Substitutions in a minibinder against dimethyladenosine transferase

The target is dimethyladenosine transferase from Acidimicrobiaceae.

Target sequence: MAGRIVTAELTIAAPADTIFDVLARPALHPVLDGSGTVRGVLTGPERLSLGARFGMRMRLVVPYVMWNRVVAFDEGREIAWAHLGRHIWRYRLTPEGEQLTRVVESFEWDDAPLRLVYEMTGVPERNALAMRLSLARLEALVTGERRAEGGQSA

Starting binder sequence: MEIRLRAPLPNGKIYTLIITPRRVRLYRDGELLFSLRKKDKISDDLIQSAIEAFPAMAAKGMTKESREMFIDDLKELGFELEYLGNLN

Folding the sequences together gives this model.
């Protein structure tokens, strides 16, 4: 049986720690969101840690709240959260140089109670497109900051 | 513990999903499309999954196929069909 997972990948010209710091801050998730559904932080810590809980305001047709718990947190390497619907969002970072990082984002819904409904309604396909946009926004954020810093040399 | 979700669509139809501790019911403009019941209390993860799946299902509209998939997912979780309404 094929796994219920979709992925997106982008190699970003930034240090892995810089990218990880962005991902670890829930306040930045709406800025990165390629789906247009993430509206803001309802509650949670300023910076995530393993086991941290956070809630995000969402809107798809109607407003709702997505409740999350961090299930993987390896500084500069991996961060993942699962929410109560039992699907997982994950980022894996692989340094390929001091200023170069391969970033893989994944969405897995193997354990989702309504997985057939997800598949019939195109949720995995919509998420795959949104993930590509989110990676591009992440790239723009971290390389824009890095470019501005580098452009102010003596 | 009762969750009520409404999705008014641009075509004028309104879908309402009602989740109680042991039942899931779906309405369209007040007409019951299905009702399923489970002997044990519904878990919080099913409630959250339904909240997330409902907007996508409402946006697409209920067809015989999408209703069957919704019912099949619930049956796998131990629900029994109580009522199946007409779609047209």
């Amino acid at each position: 049986m094929a796994g219920r997972i979709v992925t997106a990948e982008l190699t970003i010209a930034a240090p892995a720690d810089t990218i990880f710091d962005v991902l670890a801050r829930p306040a930045l998730h709406p800025v990165l969101d390629g789906s247009g559904t993430v509206r803001g932080v309802l509650t949670g810590p300023e910076r995530l840690s393993l086991g941290a809980r956070f809630g995000m305001r969402m809107r798809l047709v109607v407003p709702y709240v997505m409740w999350n718990r961090v299930v993987a947190f390896d500084e500069g390497r991996e961060i993942a959260w699962a929410h109560l619907g039992r699907h997982i969002w994950r980022y894996r970072l692989t340094p390929e140089g001091e200023q170069l990082t391969r970033v893989v984002e994944s969405f897995e819904w193997d354990d989702a109670p309504l997985r057939l409904v997800y598949e019939m309604t195109g949720v995995p396909e919509r998420n795959a497109l949104a993930m590509r946009l989110s990676l591009a926004r992440l790239e723009a954020l971290v390389t824009g900051e890095r470019r501005a810093e580098g452009g102010q040399s003596a | 513990m009762e969750i009520r979700l409404r999705a008014p669509l641009p075509n004028g139809k309104i879908y309402t999903l009602i989740i109680t501790p042991r039942r899931v019911r779906l309405y369209r403009d007040g007409e019951l499309l299905f009702s399923l019941r489970k002997k044990d209390k519904i878990s919080d993860d099913l409630i959250q999954s339904a909240i997330e799946a409902f907007p996508a299902m409402a946006a697409k509209g209920m067809t015989k196929e999408s209703r069957e998939m919704f019912i099949d997912d619930l049956k796998e979780l131990g629900f029994e069909l109580e009522y199946l309404g007409n779609l047209n």

All structures and binding effects described here are computed predictions rather than measurements.

1. D72N is predicted to leave the stability of the complex about unchanged. On the binder's second helix, aspartate and asparagine alike only graze target L116, which suggests that the charge matters little at this edge of the interface. The starting design remains the incumbent, the best design so far and the basis of the next variant.

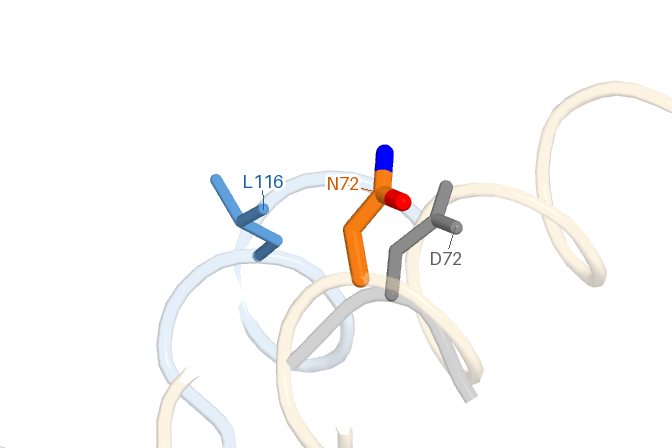
D72N beside target L116, with the old side chain in gray, the new one in orange and the target in blue. Here and below, any dashes link polar atoms that lie close in one sampled model; the description keeps to bonds found in a majority of the models.

2. For M69R, the predicted consequence is a loss in complex formation. The methionine, also on the second helix, rests against target L116 and M120, whereas the arginine variant cannot be placed reliably on the target. These nonpolar neighbors probably accommodate a charge poorly. The binder keeps M69.

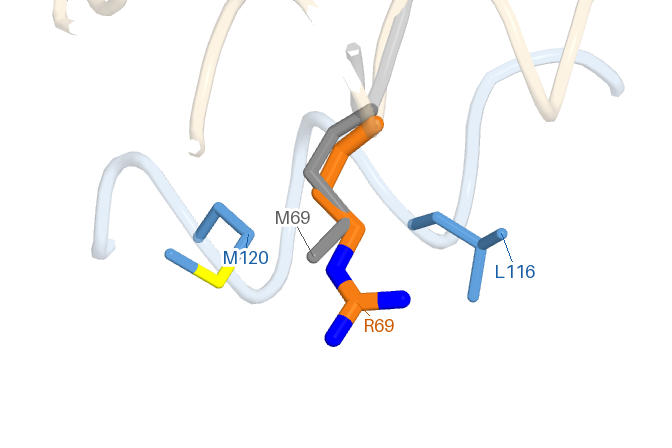
M69R with target L116 and M120.

3. The binder bearing A53R is predicted to underperform the incumbent. Alanine on the first helix fits against target V117 and Y118, and with arginine no dependable binding arrangement emerges. A long, charged side chain likely has too little room where a methyl group sat, so alanine stays.

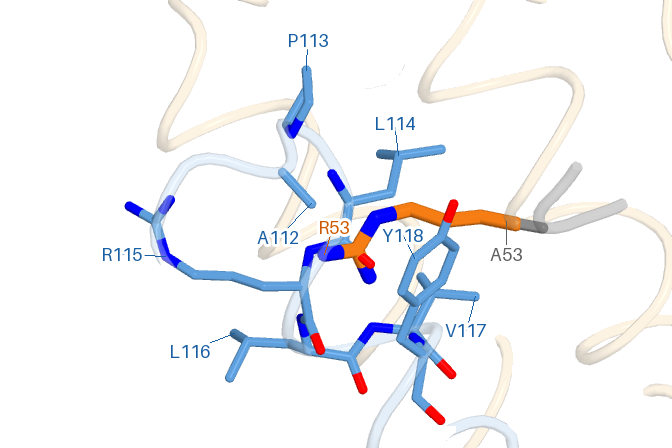
The A53R variant laid onto the incumbent's pose, near target L114, V117 and Y118.

4. When it comes to D45V, predicted binding stays about where it was. The aspartate on the first helix forms a salt bridge with target R86. Valine gives that up but lies against target L84, G85, R86 and P113, so broader packing may offset the lost charge pairing. The incumbent stands.

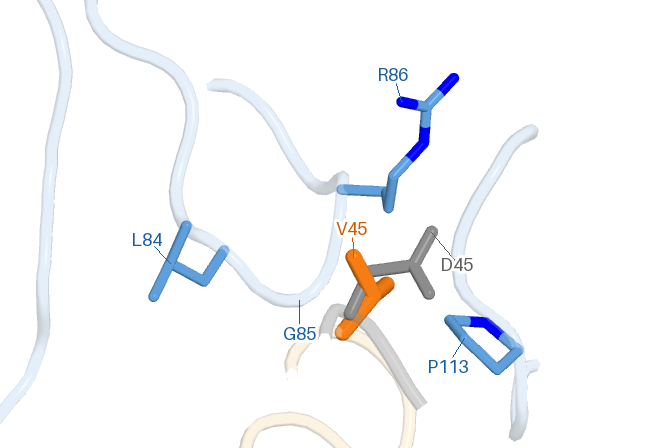
D45V among target L84, G85, R86 and P113.

5. With P55V, the complex is predicted to form far more readily. Proline on the first helix touches target L60 and V61, while valine touches L60 and Y64. Nearby, binder E52 shifts its packing from target Y64 to M66 and Y118, and binder L46 and A53 lose contact with target L114 and Y118, respectively. Valine restores the backbone NH that proline lacks, which may let the helix settle better while keeping a nonpolar face. This variant becomes the incumbent.

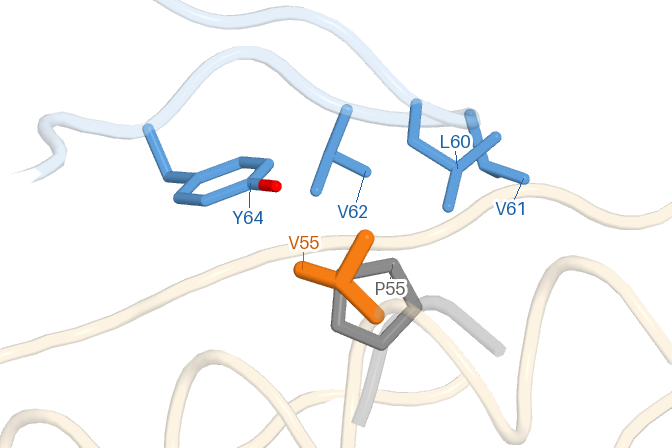
P55V with target L60, V61, V62 and Y64.

6. L77Q leaves the modelled complex about as stable as before. Either side chain reaches target P113 from the second helix, so this contact does not appear to need leucine. Among the shifts elsewhere, binder S49 moves its hydrogen bond from the backbone of target L114 to that of G85. The substitution is not carried forward.

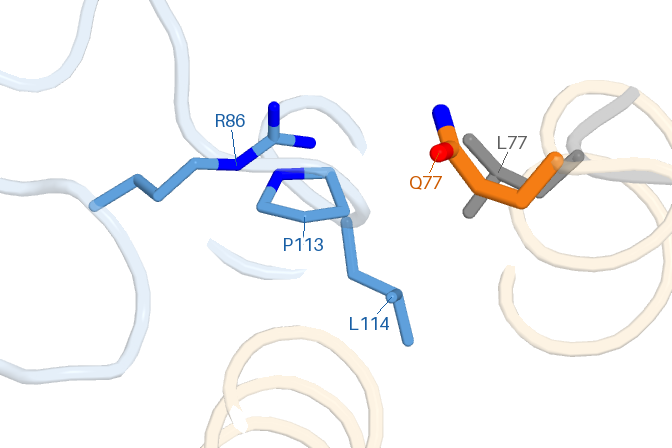
L77Q near target R86, P113 and L114.

7. The computed consequence of S66F is a large loss in complex formation. Serine on the second helix hardly reaches target M120 and T121, while phenylalanine presses against both. Other contacts rearrange: binder F70 gains target V117, for example, but binder M69 loses it, and binder E52 stops packing against target Y118. The ring may disturb the fit of the helices, though the contacts alone do not explain so large a penalty. Serine stays.

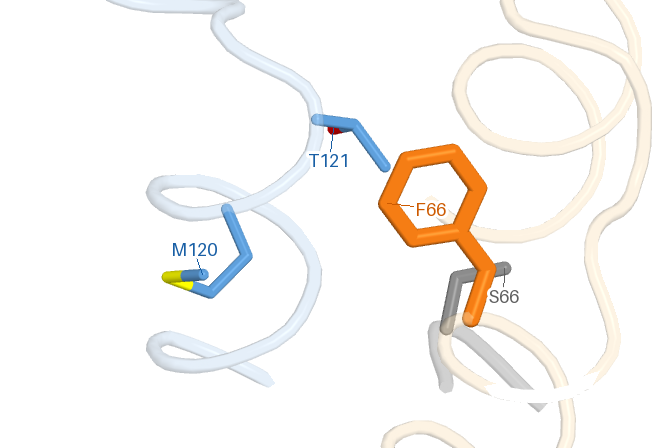
S66F beside target M120 and T121.

8. The binder bearing S49F falls far short of the incumbent in predicted binding. Serine on the first helix sits against target P113 and hydrogen-bonds to the backbone of target L114. The variant yields no trustworthy model of the complex. Phenylalanine's side chain cannot make that bond and is probably too bulky so close to the target loop. The incumbent is retained.

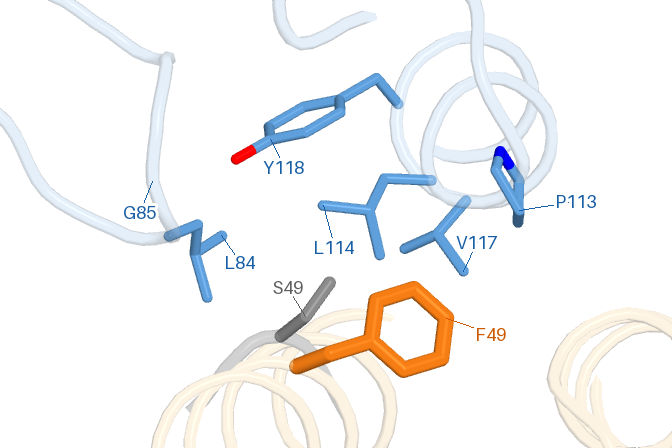
S49F amid target L84, G85, P113, L114, V117 and Y118.

9. As for A59I, predicted binding gets much worse. Alanine on the first helix contacts target L60. Isoleucine keeps that contact and reaches target R126, while binder F70 loses target L114. The larger, branched side chain may nudge the binder out of position, and it is not adopted.

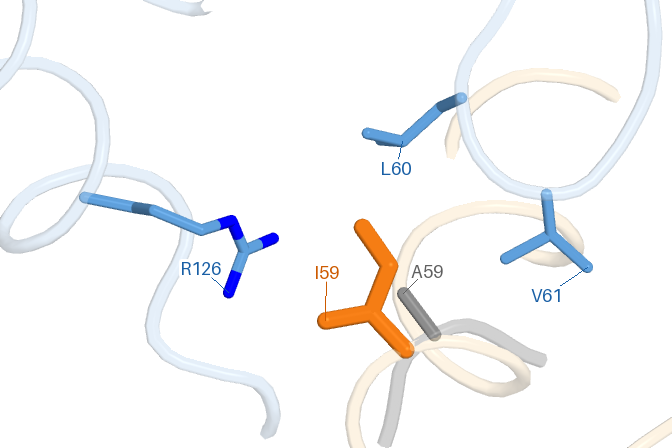
A59I with target L60, V61 and R126.

10. With K60A, the complex is expected to form more readily. Lysine and alanine both meet target T121 from the first helix, and binder S49 loses its hydrogen bond to the backbone of target L114, so the contacts do not explain the gain. Alanine may help by favoring the helix or by removing a flexible, charged group from the interface. The new incumbent carries P55V+K60A.

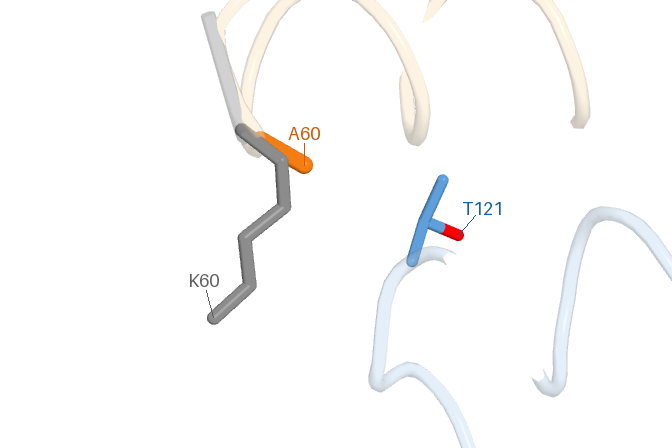
K60A beside target T121.

11. M57Q is predicted to destabilize the complex severely. Both side chains lie against target V117 from the first helix, and binder L77 even gains contact with target L114. The likely cost is chemical: glutamine is close to methionine in size, but its amide finds no hydrogen-bond partner in a valine side chain. The binder keeps M57.

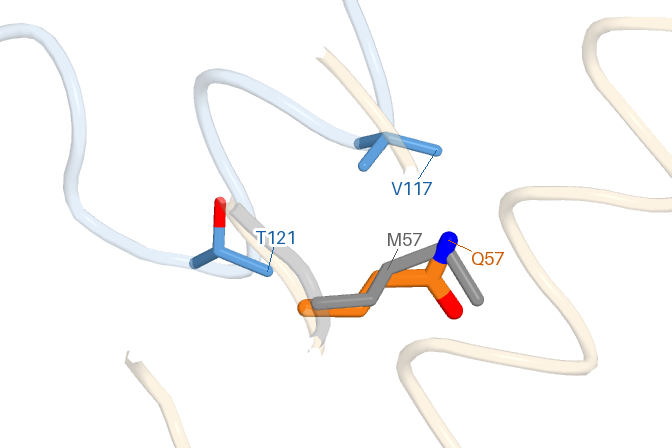
M57Q with target V117 and T121.

12. For A7D, the prediction is a large loss in complex formation. Alanine on the binder's first strand only brushes target V61 and V62, yet the aspartate variant has no reliable placement on the target. A charge may be unwelcome near these valines, or aspartate may disturb the binder's own fold. Alanine is retained.

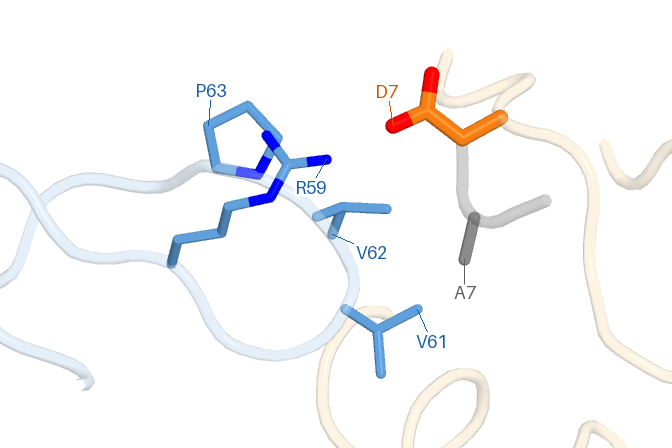
A7D near target R59, V61, V62 and P63.

13. The binder bearing D73Q is predicted to outperform the incumbent. On the second helix, both residues pack against target L114 and L116 and hydrogen-bond to the backbone of target L116 and V117. The unchanged contacts offer no explanation, but a neutral amide plausibly costs less to bury among leucines than a carboxylate does. The incumbent now carries P55V+K60A+D73Q.

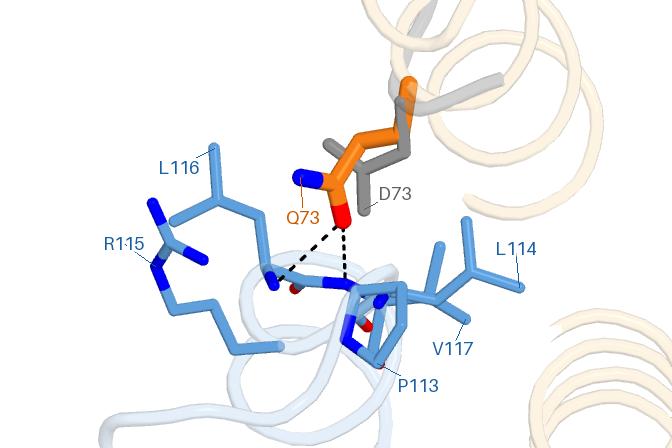
D73Q alongside target P113, L114, R115, L116 and V117.

14. When it comes to L77Q on this newer incumbent, predicted binding again stays about level. Glutamine preserves the leucine's contact with target P113, and other contacts hold. Similar results in two backgrounds suggest that the position tolerates a polar side chain. Leucine stays.

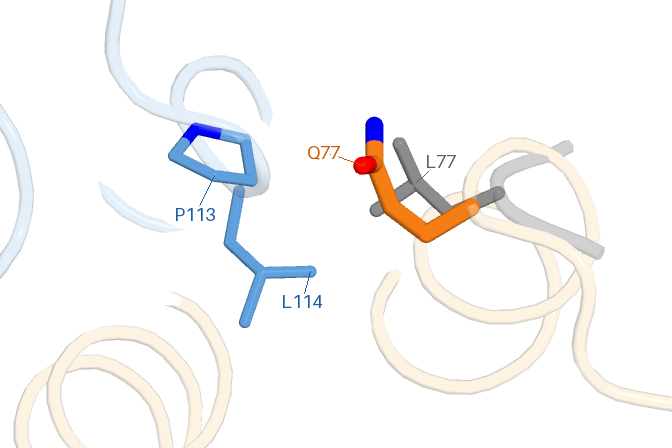
L77Q beside target P113 and L114.

15. With S49D, the modelled complex forms about as readily. Serine at this stage touches target P113 and L114. Aspartate adds target G85 and Y118, with hydrogen bonds to Y118 and the L114 backbone, but binder E52 loses its own hydrogen bond to target Y118. That loss and the cost of burying a charge may cancel the new interactions. The incumbent is unchanged.

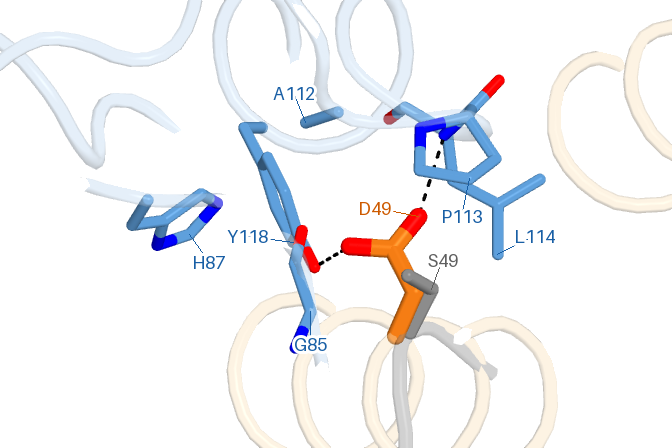
S49D among target G85, H87, P113, L114 and Y118.

16. V55L leaves the predicted stability of the complex essentially the same. Leucine meets target L60 and Y64 as valine does, while binder Q48 and F70 pick up target M66 and V117, respectively. This fits the idea that the position needs an aliphatic residue with an ordinary backbone more than one exact shape. Valine is kept.

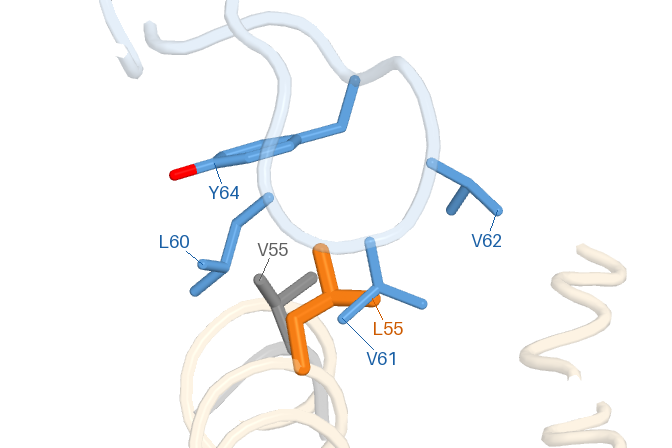
V55L with target L60, V61, V62 and Y64.

17. The expected consequence of A7R is a loss in complex formation. Where alanine lightly touches target V61 and V62, arginine makes no lasting contact with the target, and binder A58 loses target V61. Since both charges fare poorly here, this strand position probably prefers a small, uncharged residue, perhaps for the binder's own packing. The substitution is dropped.

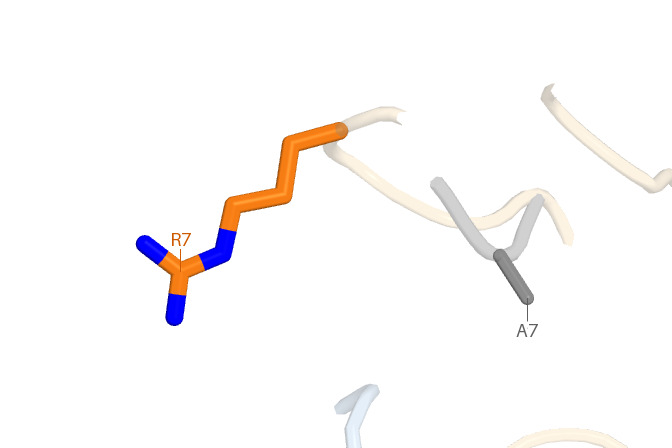
A7R with the old binder laid onto the new pose and no target residue close enough to be drawn.

The best design overall carries P55V+K60A+D73Q. Its interface is modelled with confidence, and its predicted binding is far better than that of the starting design.

Final binder sequence: MEIRLRAPLPNGKIYTLIITPRRVRLYRDGELLFSLRKKDKISDDLIQSAIEAFVAMAAAGMTKESREMFIDQLKELGFELEYLGNLN

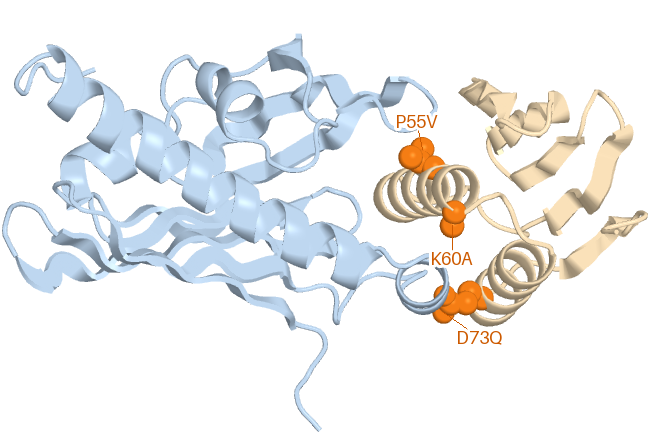
The whole final complex, with the target in pale blue, the binder in pale orange and the side chains of P55V+K60A+D73Q as orange spheres.

The predictions favor a binder whose two helices present a largely nonpolar face to this target. Binder A53, M57, M69, F70 and L74 together cover target L114, L116, V117 and M120, while binder I51, V55, A58 and A59 cover target L60, V61 and Y64. Valine or leucine suits binder position 55, and alanine is preferred to lysine at 60.

Polar side chains are favored where they have partners. Binder Q73 hydrogen-bonds to the backbone of target L116 and V117, and is predicted to serve better than aspartate. Binder Q48 bonds to the backbone of target V65 and binder E52 to target H87 and Y118, although no variant tests either. There is some freedom at binder positions 45, 72 and 77, and position 49 accepts serine or aspartate.

The predictions argue against proline at binder position 55, a charge at 7, arginine at 53 or 69, and glutamine at 57. They also favor keeping binder positions 49, 59 and 66 small, since bulk there sharply weakens predicted binding even where it adds contacts.